# Editing a minibinder against a Pirellulaceae response regulator receiver protein

The surface that this 92-residue minibinder covered on its target, a response regulator receiver protein from Pirellulaceae, consisted mainly of one exposed helix, a neighbouring loop and the start of another helix.

Target sequence: MTNRLTIAVIDNDESIRTALRRLLQASGYSVTTFASAEAFLQETVADGPDCLLLDMRLGGTTGLQLQQILLNADRSIPTVFLTSQQDHLSRQSAMQAGAFDVLRKPIDAEILLDSIHHALNHT

Starting binder sequence: MKELLDVIAEDDNGRTMLDIIRAMAKRFKRTDDPERKEFIKSEIIGSMELLRRYFIKNISPDGRPSVSYEGSNESFKKDMDELLELFLKEIQ

Predicted starting complex, target first:
Amino acid sequence: MTNRLTIAVIDNDESIRTALRRLLQASGYSVTTFASAEAFLQETVADGPDCLLLDMRLGGTTGLQLQQILLNADRSIPTVFLTSQQDHLSRQSAMQAGAFDVLRKPIDAEILLDSIHHALNHT
Amino acid sequence: MKELLDVIAEDDNGRTMLDIIRAMAKRFKRTDDPERKEFIKSEIIGSMELLRRYFIKNISPDGRPSVSYEGSNESFKKDMDELLELFLKEIQ
């Protein structure tokens, strides 16, 4: 009996969210997707995902705010952020908040997959 | 006239989706299990359709595709269909 590792993708852009899901499923992961941080928080009642793929710019609750909420609830999940190239201070803030990695858009798919692999194997 | 791939890559989302397709193609070629290969192939096809719909449905405010492209919206759609056909032949 083999359980796949689960990646939760949180991004308000439906096209990017769908593209990432297809990539991750093609790479052997189970994937859940959410359009907002609020949707993720409302749907997470059982075992959470093994890794978060989290857009920095979410409407309402931001990606950094979500990470703080999870940390405060003792629900720390290895997190890889996605950000625009023009947000250099956001990368430093995310890393200081405990993010495993921060990747700049446009997303390099192989770098993304490597980052997720390493996040899932982090001790 | 710009190459279609260059036009797609000018958009950050387009470049991301194109790179995802390339990454899935690499996994398709490395996978030996026929059932797994067929799954990956269907995901590649779905991602190509997602890319096509993204550019056609997300026309810029001036009524053109979200990237600079010389030609009509119908010409862009034809070129995207040809790209899909060529890519599917490459991963056979």
């Amino acid at each position: 009996m083999t359980n796949r590792l689960t990646i939760a993708v949180i991004d308000n852009d439906e096209s990017i969210r769908t593209a990432l899901r297809r990539l991750l499923q093609a790479s052997g992961y189970s994937v859940t997707t959410f359009a907002s941080a609020e949707a993720f928080l409302q749907e997470t009642v059982a075992d959470g995902p093994d890794c978060l793929l989290l857009d920095m710019r979410l409407g309402g609750t931001t990606g950094l705010q979500l990470q703080q909420i999870l940390l405060n609830a003792d629900r720390s999940i290895p997190t890889v952020f996605l950000t625009s190239q023009q947000d250099h201070l956001s990368r430093q803030s995310a890393m200081q908040a405990g993010a495993f990695d921060v990747l700049r858009k446009p997303i390099d798919a192989e770098i993304l997959l490597d980052s997720i692999h390493h996040a899932l194997n982090h001790t | 006239m710009k190459e279609l791939l260059d036009v797609i890559a000018e958009d950050d989302n387009g470049r991301t989706m194109l790179d995802i397709i390339r990454a899935m193609a690499k996994r398709f070629k490395r996978t030996d299990d026929p059932e797994r290969k067929e799954f990956i192939k269907s995901e590649i096809i779905g991602s190509m359709e997602l890319l096509r719909r993204y550019f056609i449905k997300n026309i810029s405010p001036d009524g053109r595709p979200s990237v600079s492209y010389e030609g009509s919206n119908e010409s862009f759609k034809k070129d995207m269909d040809e790209l899909l056909e060529l890519f599917l032949k490459e991963i056979q």

The target helix presented nonpolar I16, A19, L20, L23 and A26, flanked by polar S15, R22 and Q25, while the adjoining stretch ran from K105 to E110. Binder helix 2 lay against both parts, and binder helix 3 followed the target helix. All structures and outcomes here were computed, and none was confirmed by experiment. Each trial began from the best design so far, called the parent, and every edit was made in the binder.

Trial 1. I20N, I40V and Y54N came together. Binder I20 had rested on target A19, L20 and L23, I40 had grazed target A26, and Y54 had leaned on target S15. Here is what the edits did: they sharply lowered predicted affinity. N20 hydrogen-bonded to the backbone of target A19 but kept only L23 as a packing partner. An amide probably suited this greasy patch poorly, although its effect was not isolated.

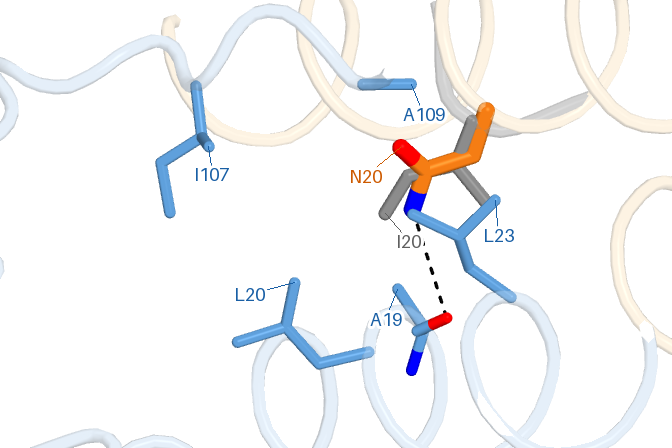
I20N beside target A19, L20 and L23, with the old side chain gray, the new one orange and target residues blue. Each close-up shows one of several predicted models, with close polar atoms joined by dashes; the text counts only contacts that most of the models share.

Trial 2. D19N neutralized an aspartate that sat near target D108 and hydrogen-bonded to the backbone of target A109. When it entered the parent, predicted binding held about steady, and the edit was not kept. N19 bonded to the backbone of target I107 instead, and binder D12 lost its contact with target P106. Any relief of charge repulsion may have been offset by these shifts.

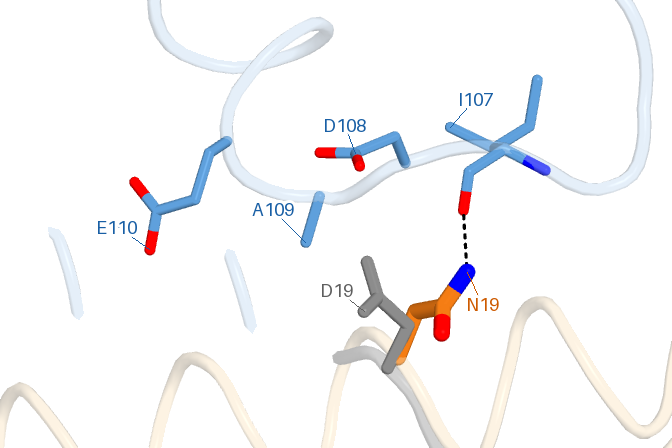
D19N beside target I107, D108 and A109.

Trial 3. I20V trimmed one carbon from the side chain lying on target A19, L20 and L23. With it in place, the target was predicted to be engaged about as well as by the parent, which was retained. Valine packed only against target L23, suggesting that a smaller footprint was tolerable while the residue stayed nonpolar.

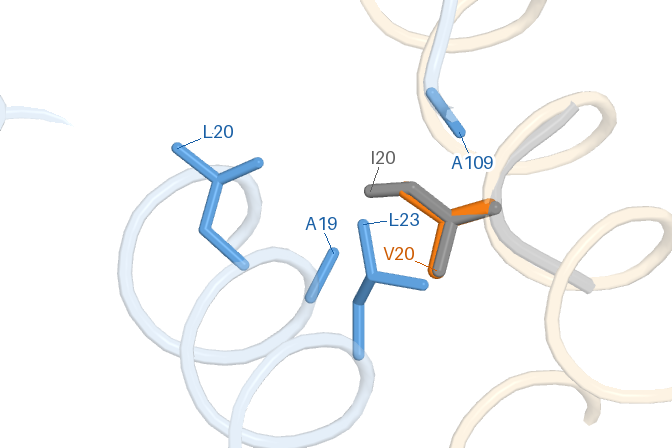
I20V beside target A19, L20 and L23.

Trial 4. K26I, F39H and E43Q changed residues that had, respectively, brushed target E110, rested on target Q25 and formed a salt bridge with target R22. The set left predicted affinity essentially unchanged and was not kept. I26 made no lasting contact, H39 bonded to the backbone of target Q25, and Q43 bonded to target R22 and Q25. These hydrogen bonds may have compensated for the lost salt bridge.

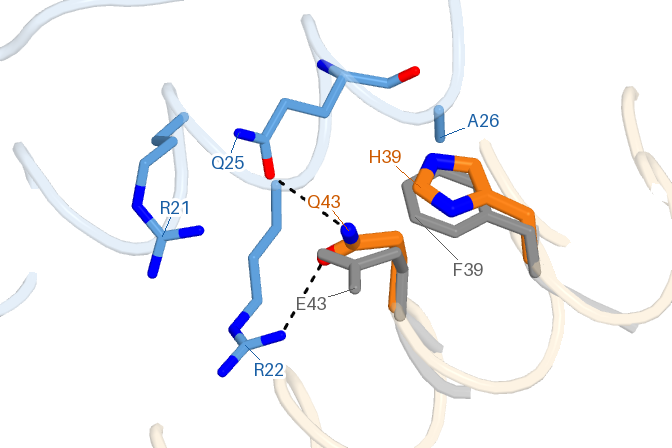
E43Q and F39H beside target R22, Q25 and A26.

Trial 5. R15L, I40M and E43M replaced an arginine lying on target P106, an isoleucine just reaching target A26 and the glutamate paired with target R22. When they were introduced, predicted binding declined steeply, and the parent stood. The binder could not be placed reliably, so no contacts explained the loss.

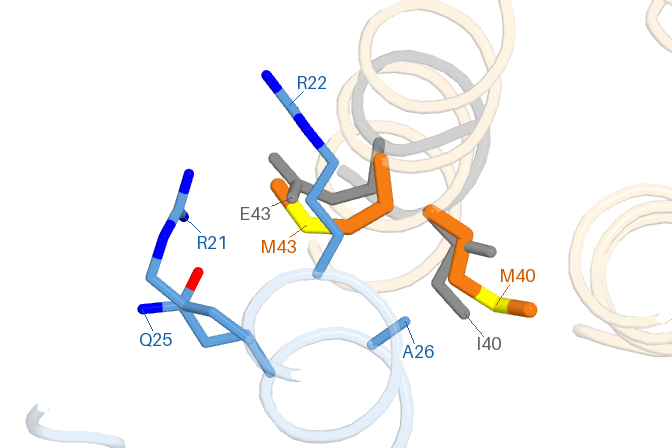
E43M and I40M, overlaid on the parent's pose, beside target R22, Q25 and A26.

Trial 6. M24A, F39Y and L50R were combined. Binder M24 had covered target R22, L23 and A26, F39 had met target Q25, and L50 had touched target S15, T18 and A19. With these edits, modelled engagement was far worse than the parent's, and they were dropped. No dependable binding arrangement emerged. Alanine may have left a gap, or arginine may have repelled target R22.

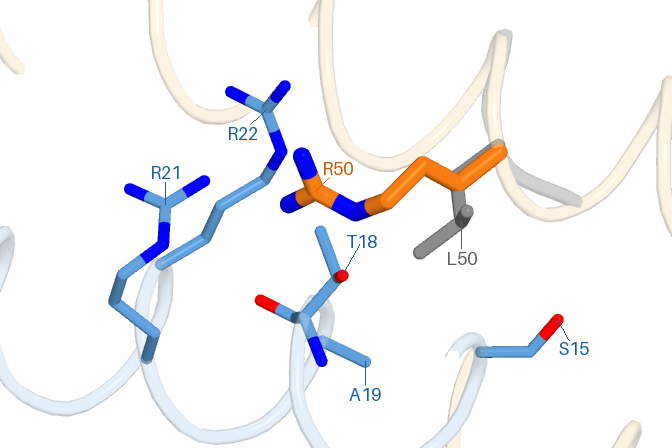
L50R, overlaid on the parent's pose, beside target S15, T18, A19 and R22.

Trial 7. R36I removed an arginine that bonded to the backbone of target Q25 and A26 while sitting near the positive target R4. Its predicted effect was this: affinity stayed about the same, so the parent remained. I36 had no consistent target contact. The hydrogen bonds were perhaps worth little, or their loss was balanced by reduced repulsion.

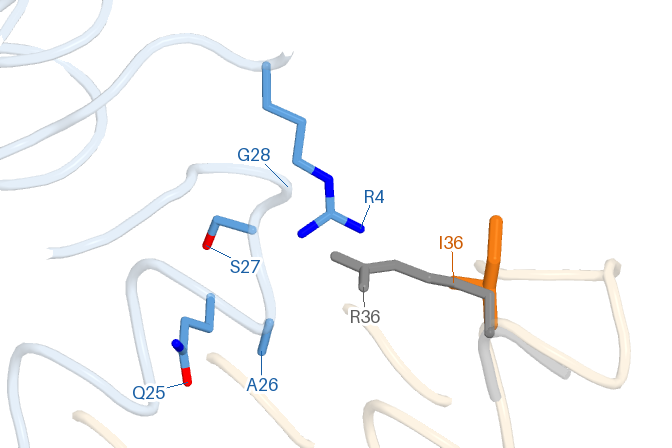
R36I beside target R4, Q25 and A26.

Trial 8. L50D put a negative charge where leucine had lain against target S15, T18 and A19. When it entered the parent, predicted binding improved, and this variant became the new parent. D50 formed a salt bridge with target R22, while binder E43 gained one with target R21. Near these arginines, a complementary charge was apparently worth more than leucine's packing on a partly polar surface.

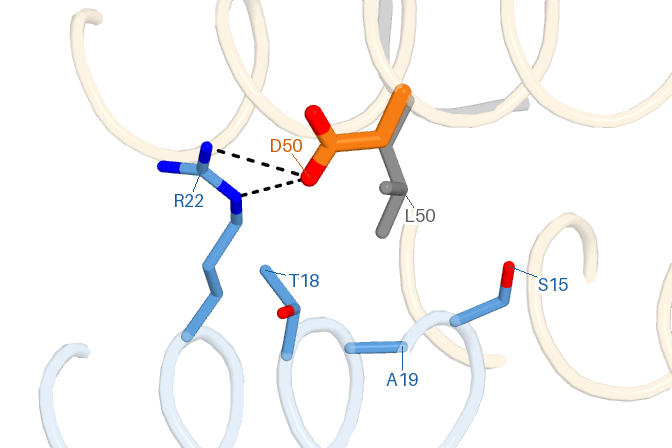
L50D beside target S15, T18, A19 and R22.

Trial 9. I20K, R27P and G46K altered the isoleucine on target A19, L20 and L23, an arginine paired with target E110, and a glycine just within reach of target R22. With them in place, the target was predicted to be held far more weakly, and the parent stayed. The binder's position was uncertain. Burying a lysine is costly, proline disrupts helices, and K46 could have repelled target R22, so any of the three might have contributed.

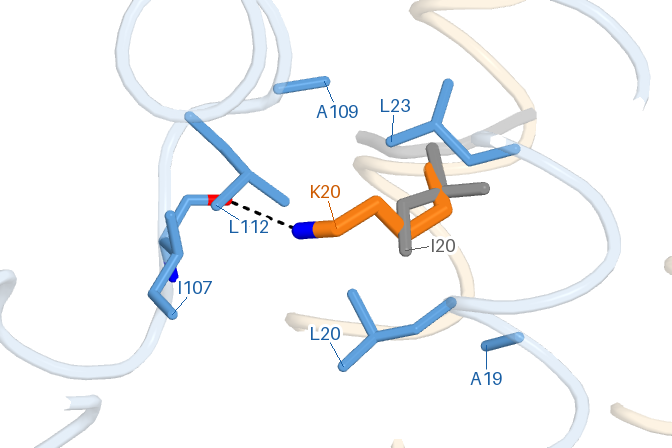
I20K beside target A19, L20 and L23.

Trial 10. I20Y, I40F and E43R enlarged three side chains. Binder I20 had occupied the target's nonpolar patch, I40 had rested on target A26, and E43 had paired with target R21 and R22. The edits greatly lowered predicted affinity and were discarded. Without a trustworthy model of the complex, crowding by the two aromatic rings was only a plausible guess.

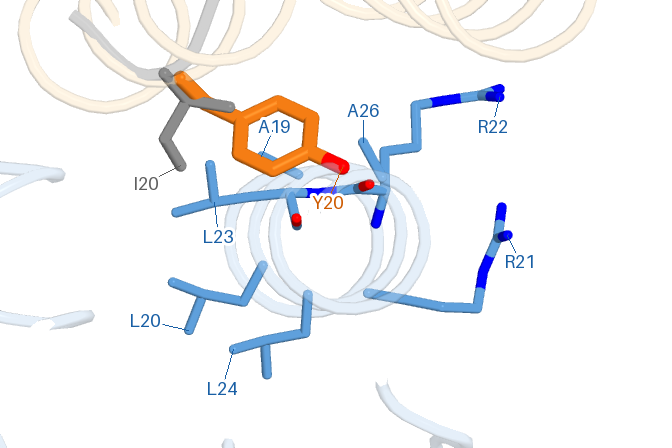
I20Y, overlaid on the parent's pose, beside target A19, L20 and L23.

Trial 11. I20R, R27K and Y54V changed the same isoleucine, the partner of target E110, and a tyrosine that now only skimmed target S15. When they were introduced, computed binding fell far below that of the parent, which was kept. No clear placement was found. A charge on the nonpolar patch was a likely problem, though the other edits could not be excluded.

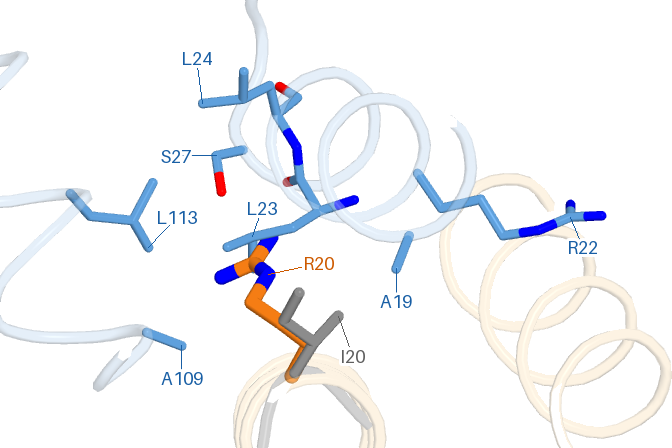
I20R, overlaid on the parent's pose, beside target A19, R22 and L23.

Trial 12. D12E lengthened an acidic side chain that touched target P106. With it in place, predicted engagement roughly matched the parent's, and it was not carried forward. E12 hydrogen-bonded to target S84 and lay against target K105 and P106. The added contacts may only have repaid the cost of ordering a more flexible side chain.

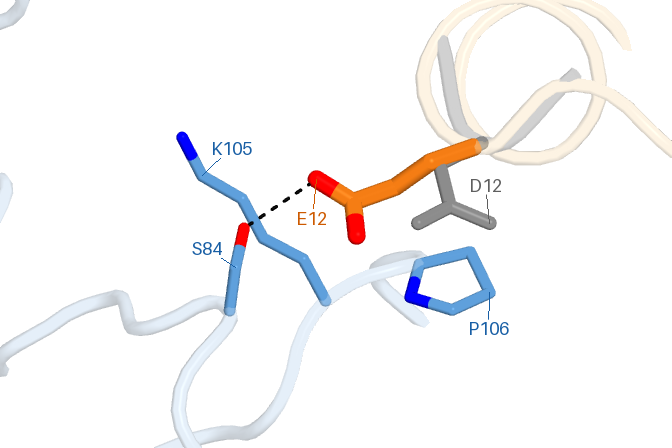
D12E beside target S84, K105 and P106.

Trial 13. I20K, D50E and K57L replaced the isoleucine on the target's nonpolar patch, the aspartate paired with target R22, and a lysine with no regular target partner. Here is what they did: predicted affinity dropped heavily, leaving the parent in place. The bound arrangement was unresolved. Lysine at position 20 was again a suspect, so the trial said little about glutamate at position 50.

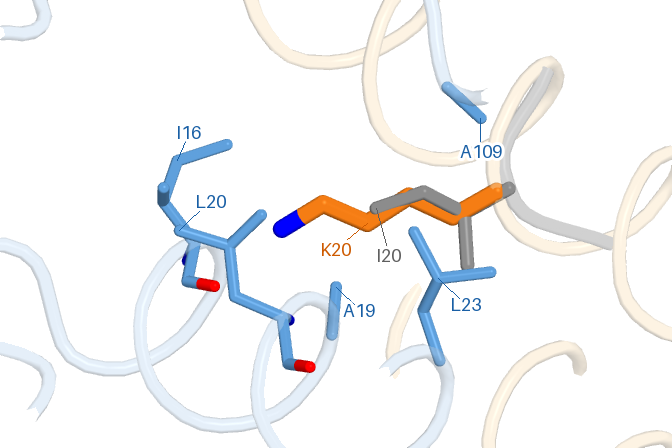
I20K, overlaid on the parent's pose, beside target I16, A19, L20 and L23.

Trial 14. N13Y, M24F and Y54H were made together. Binder N13 had bonded to target D13 and touched target I16, M24 had spanned target R22, L23 and A26, and Y54 had grazed target S15. When the edits entered the parent, predicted binding declined severely, and they were set aside. No reliable contacts could be read, but rigid rings may have fitted poorly where a small amide and a flexible methionine had been.

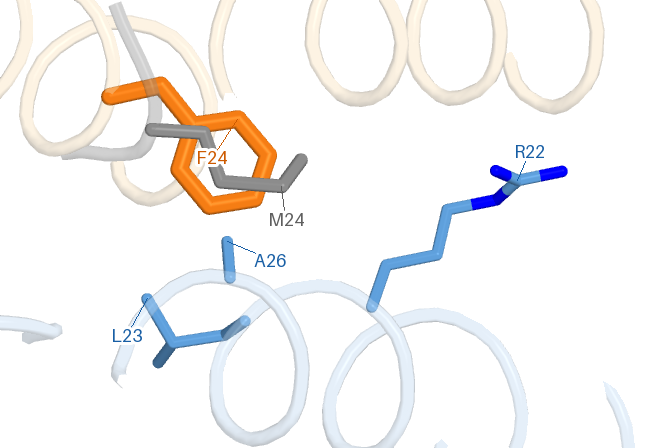
M24F beside target R22, L23 and A26.

Trial 15. D19K, M24W and E43Y changed the aspartate bonded to the backbone of target A109, the methionine over target L23, and the glutamate paired with target R21 and R22. With these in place, modelled engagement was much poorer, and the parent was retained. The binder found no convincing position. Tryptophan may have been too bulky at position 24, although it was not tested alone.

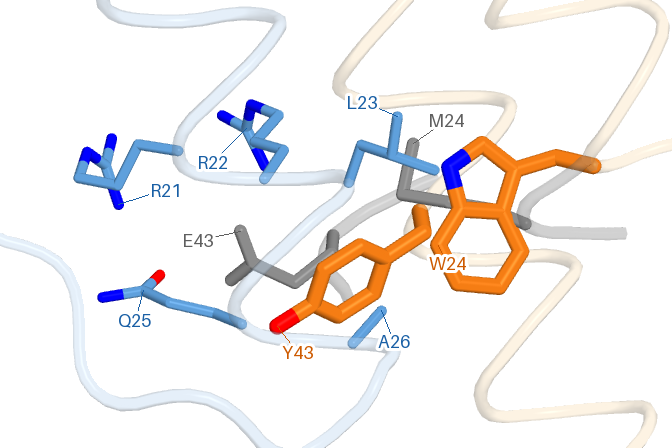
M24W and E43Y beside target R21, R22, L23 and A26.

Trial 16. N13D, D19N and S47D altered residues that had, respectively, bonded to target D13, bonded to the backbone of target A109 and lightly touched target R22. They lowered predicted affinity and were not kept. Binder D13 paired with target K105 but sat near the like-charged target D13. N19 bonded to the backbone of target I107, D47 paired with target R22, and binder R27, F39 and I40 lost contacts. Since D19N alone had been neutral earlier, the new aspartates probably cost more than their salt bridges returned.

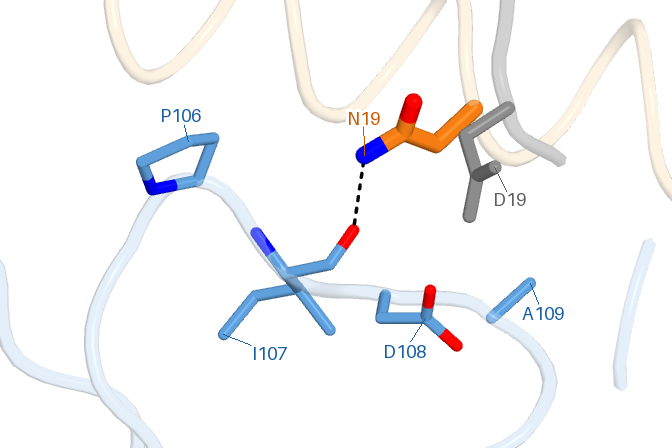
D19N beside target P106, I107, D108 and A109.

Trial 17. R15M, D19N and E43K replaced the arginine on target P106, the aspartate near target D108 and A109, and the glutamate paired with target R21 and R22. When they were introduced, predicted binding improved, and the variant became the parent. M15 stayed on target P106, N19 bonded to the backbone of target I107, and K43 lay along target R22 and Q25, hydrogen-bonding to the latter. Binder D12 and M17 gained contacts with target K105 and S15, respectively, while R27 exchanged its salt bridge to target E110 for packing against target S27. Better packing may have outweighed the lost charge pairs, but no single edit could be credited.

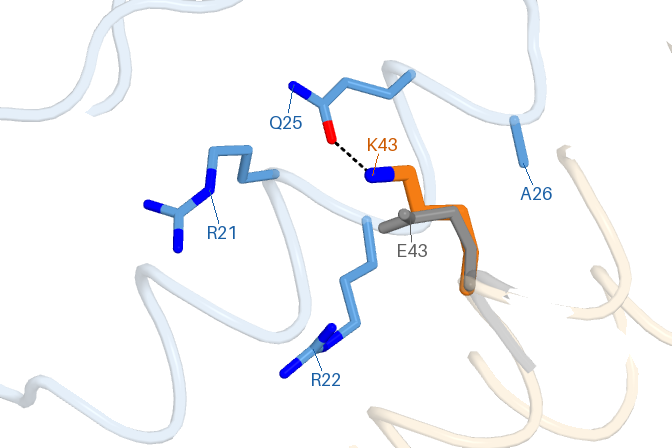
E43K beside target R21, R22 and Q25.

Trial 18. M15L, T16W and K43W were combined. Binder M15 had touched target P106, T16 had nestled against target I16 and I107 while bonding to the latter's backbone, and K43 had met target R22 and Q25. With these edits, the target was predicted to be engaged far worse than by the parent, which stayed. The complex could not be modelled with confidence. Tryptophan at position 16 plausibly overfilled the space and removed a useful hydroxyl, though the other edits may have mattered too.

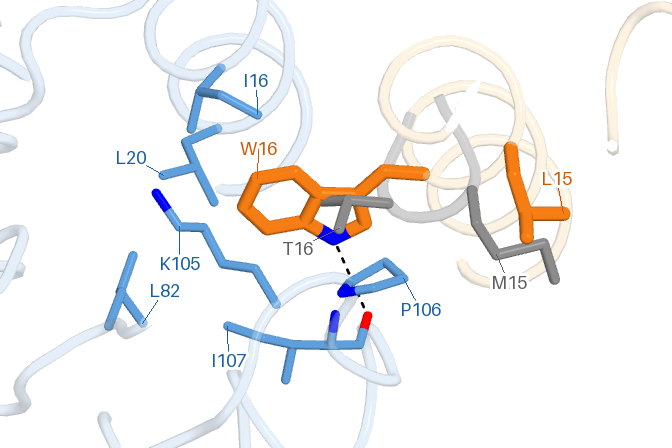
T16W and M15L beside target I16, P106 and I107.

The best design overall came from trial 17 and carried R15M, D19N, E43K and L50D. It was predicted to bind better than the starting design, with a confidently modelled interface.

Final binder sequence: MKELLDVIAEDDNGMTMLNIIRAMAKRFKRTDDPERKEFIKSKIIGSMEDLRRYFIKNISPDGRPSVSYEGSNESFKKDMDELLELFLKEIQ

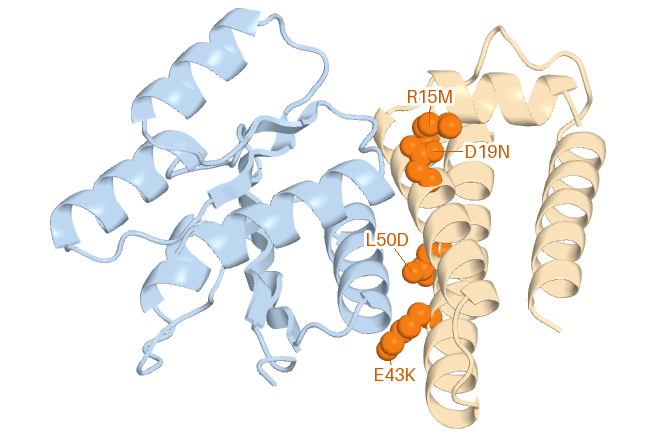
The final complex, with the target pale blue, the binder pale orange and side chains that differ from the start as orange spheres.

On binder helix 2, the predictions favored medium-sized nonpolar side chains over the target patch around L23: isoleucine or valine at position 20 and methionine at 24. The best design surrounded these with small hydrogen-bonding residues, N13 for target D13 and T16 and N19 for the backbone of target I107, and placed M15 on target P106. On helix 3, the clearest preference was aspartate at position 50, facing target R22. Position 43 did not need a salt bridge, since glutamine and lysine were both accommodated within combinations, and single edits at 12 and 36 made little difference.

The predictions disfavored designs with polar, charged or aromatic residues at position 20, alanine or aromatic residues at 24, tryptophan at 16, aspartate or tyrosine at 13, or proline at 27. Each of these appeared only alongside other edits, so the case for avoiding any one of them remained an inference.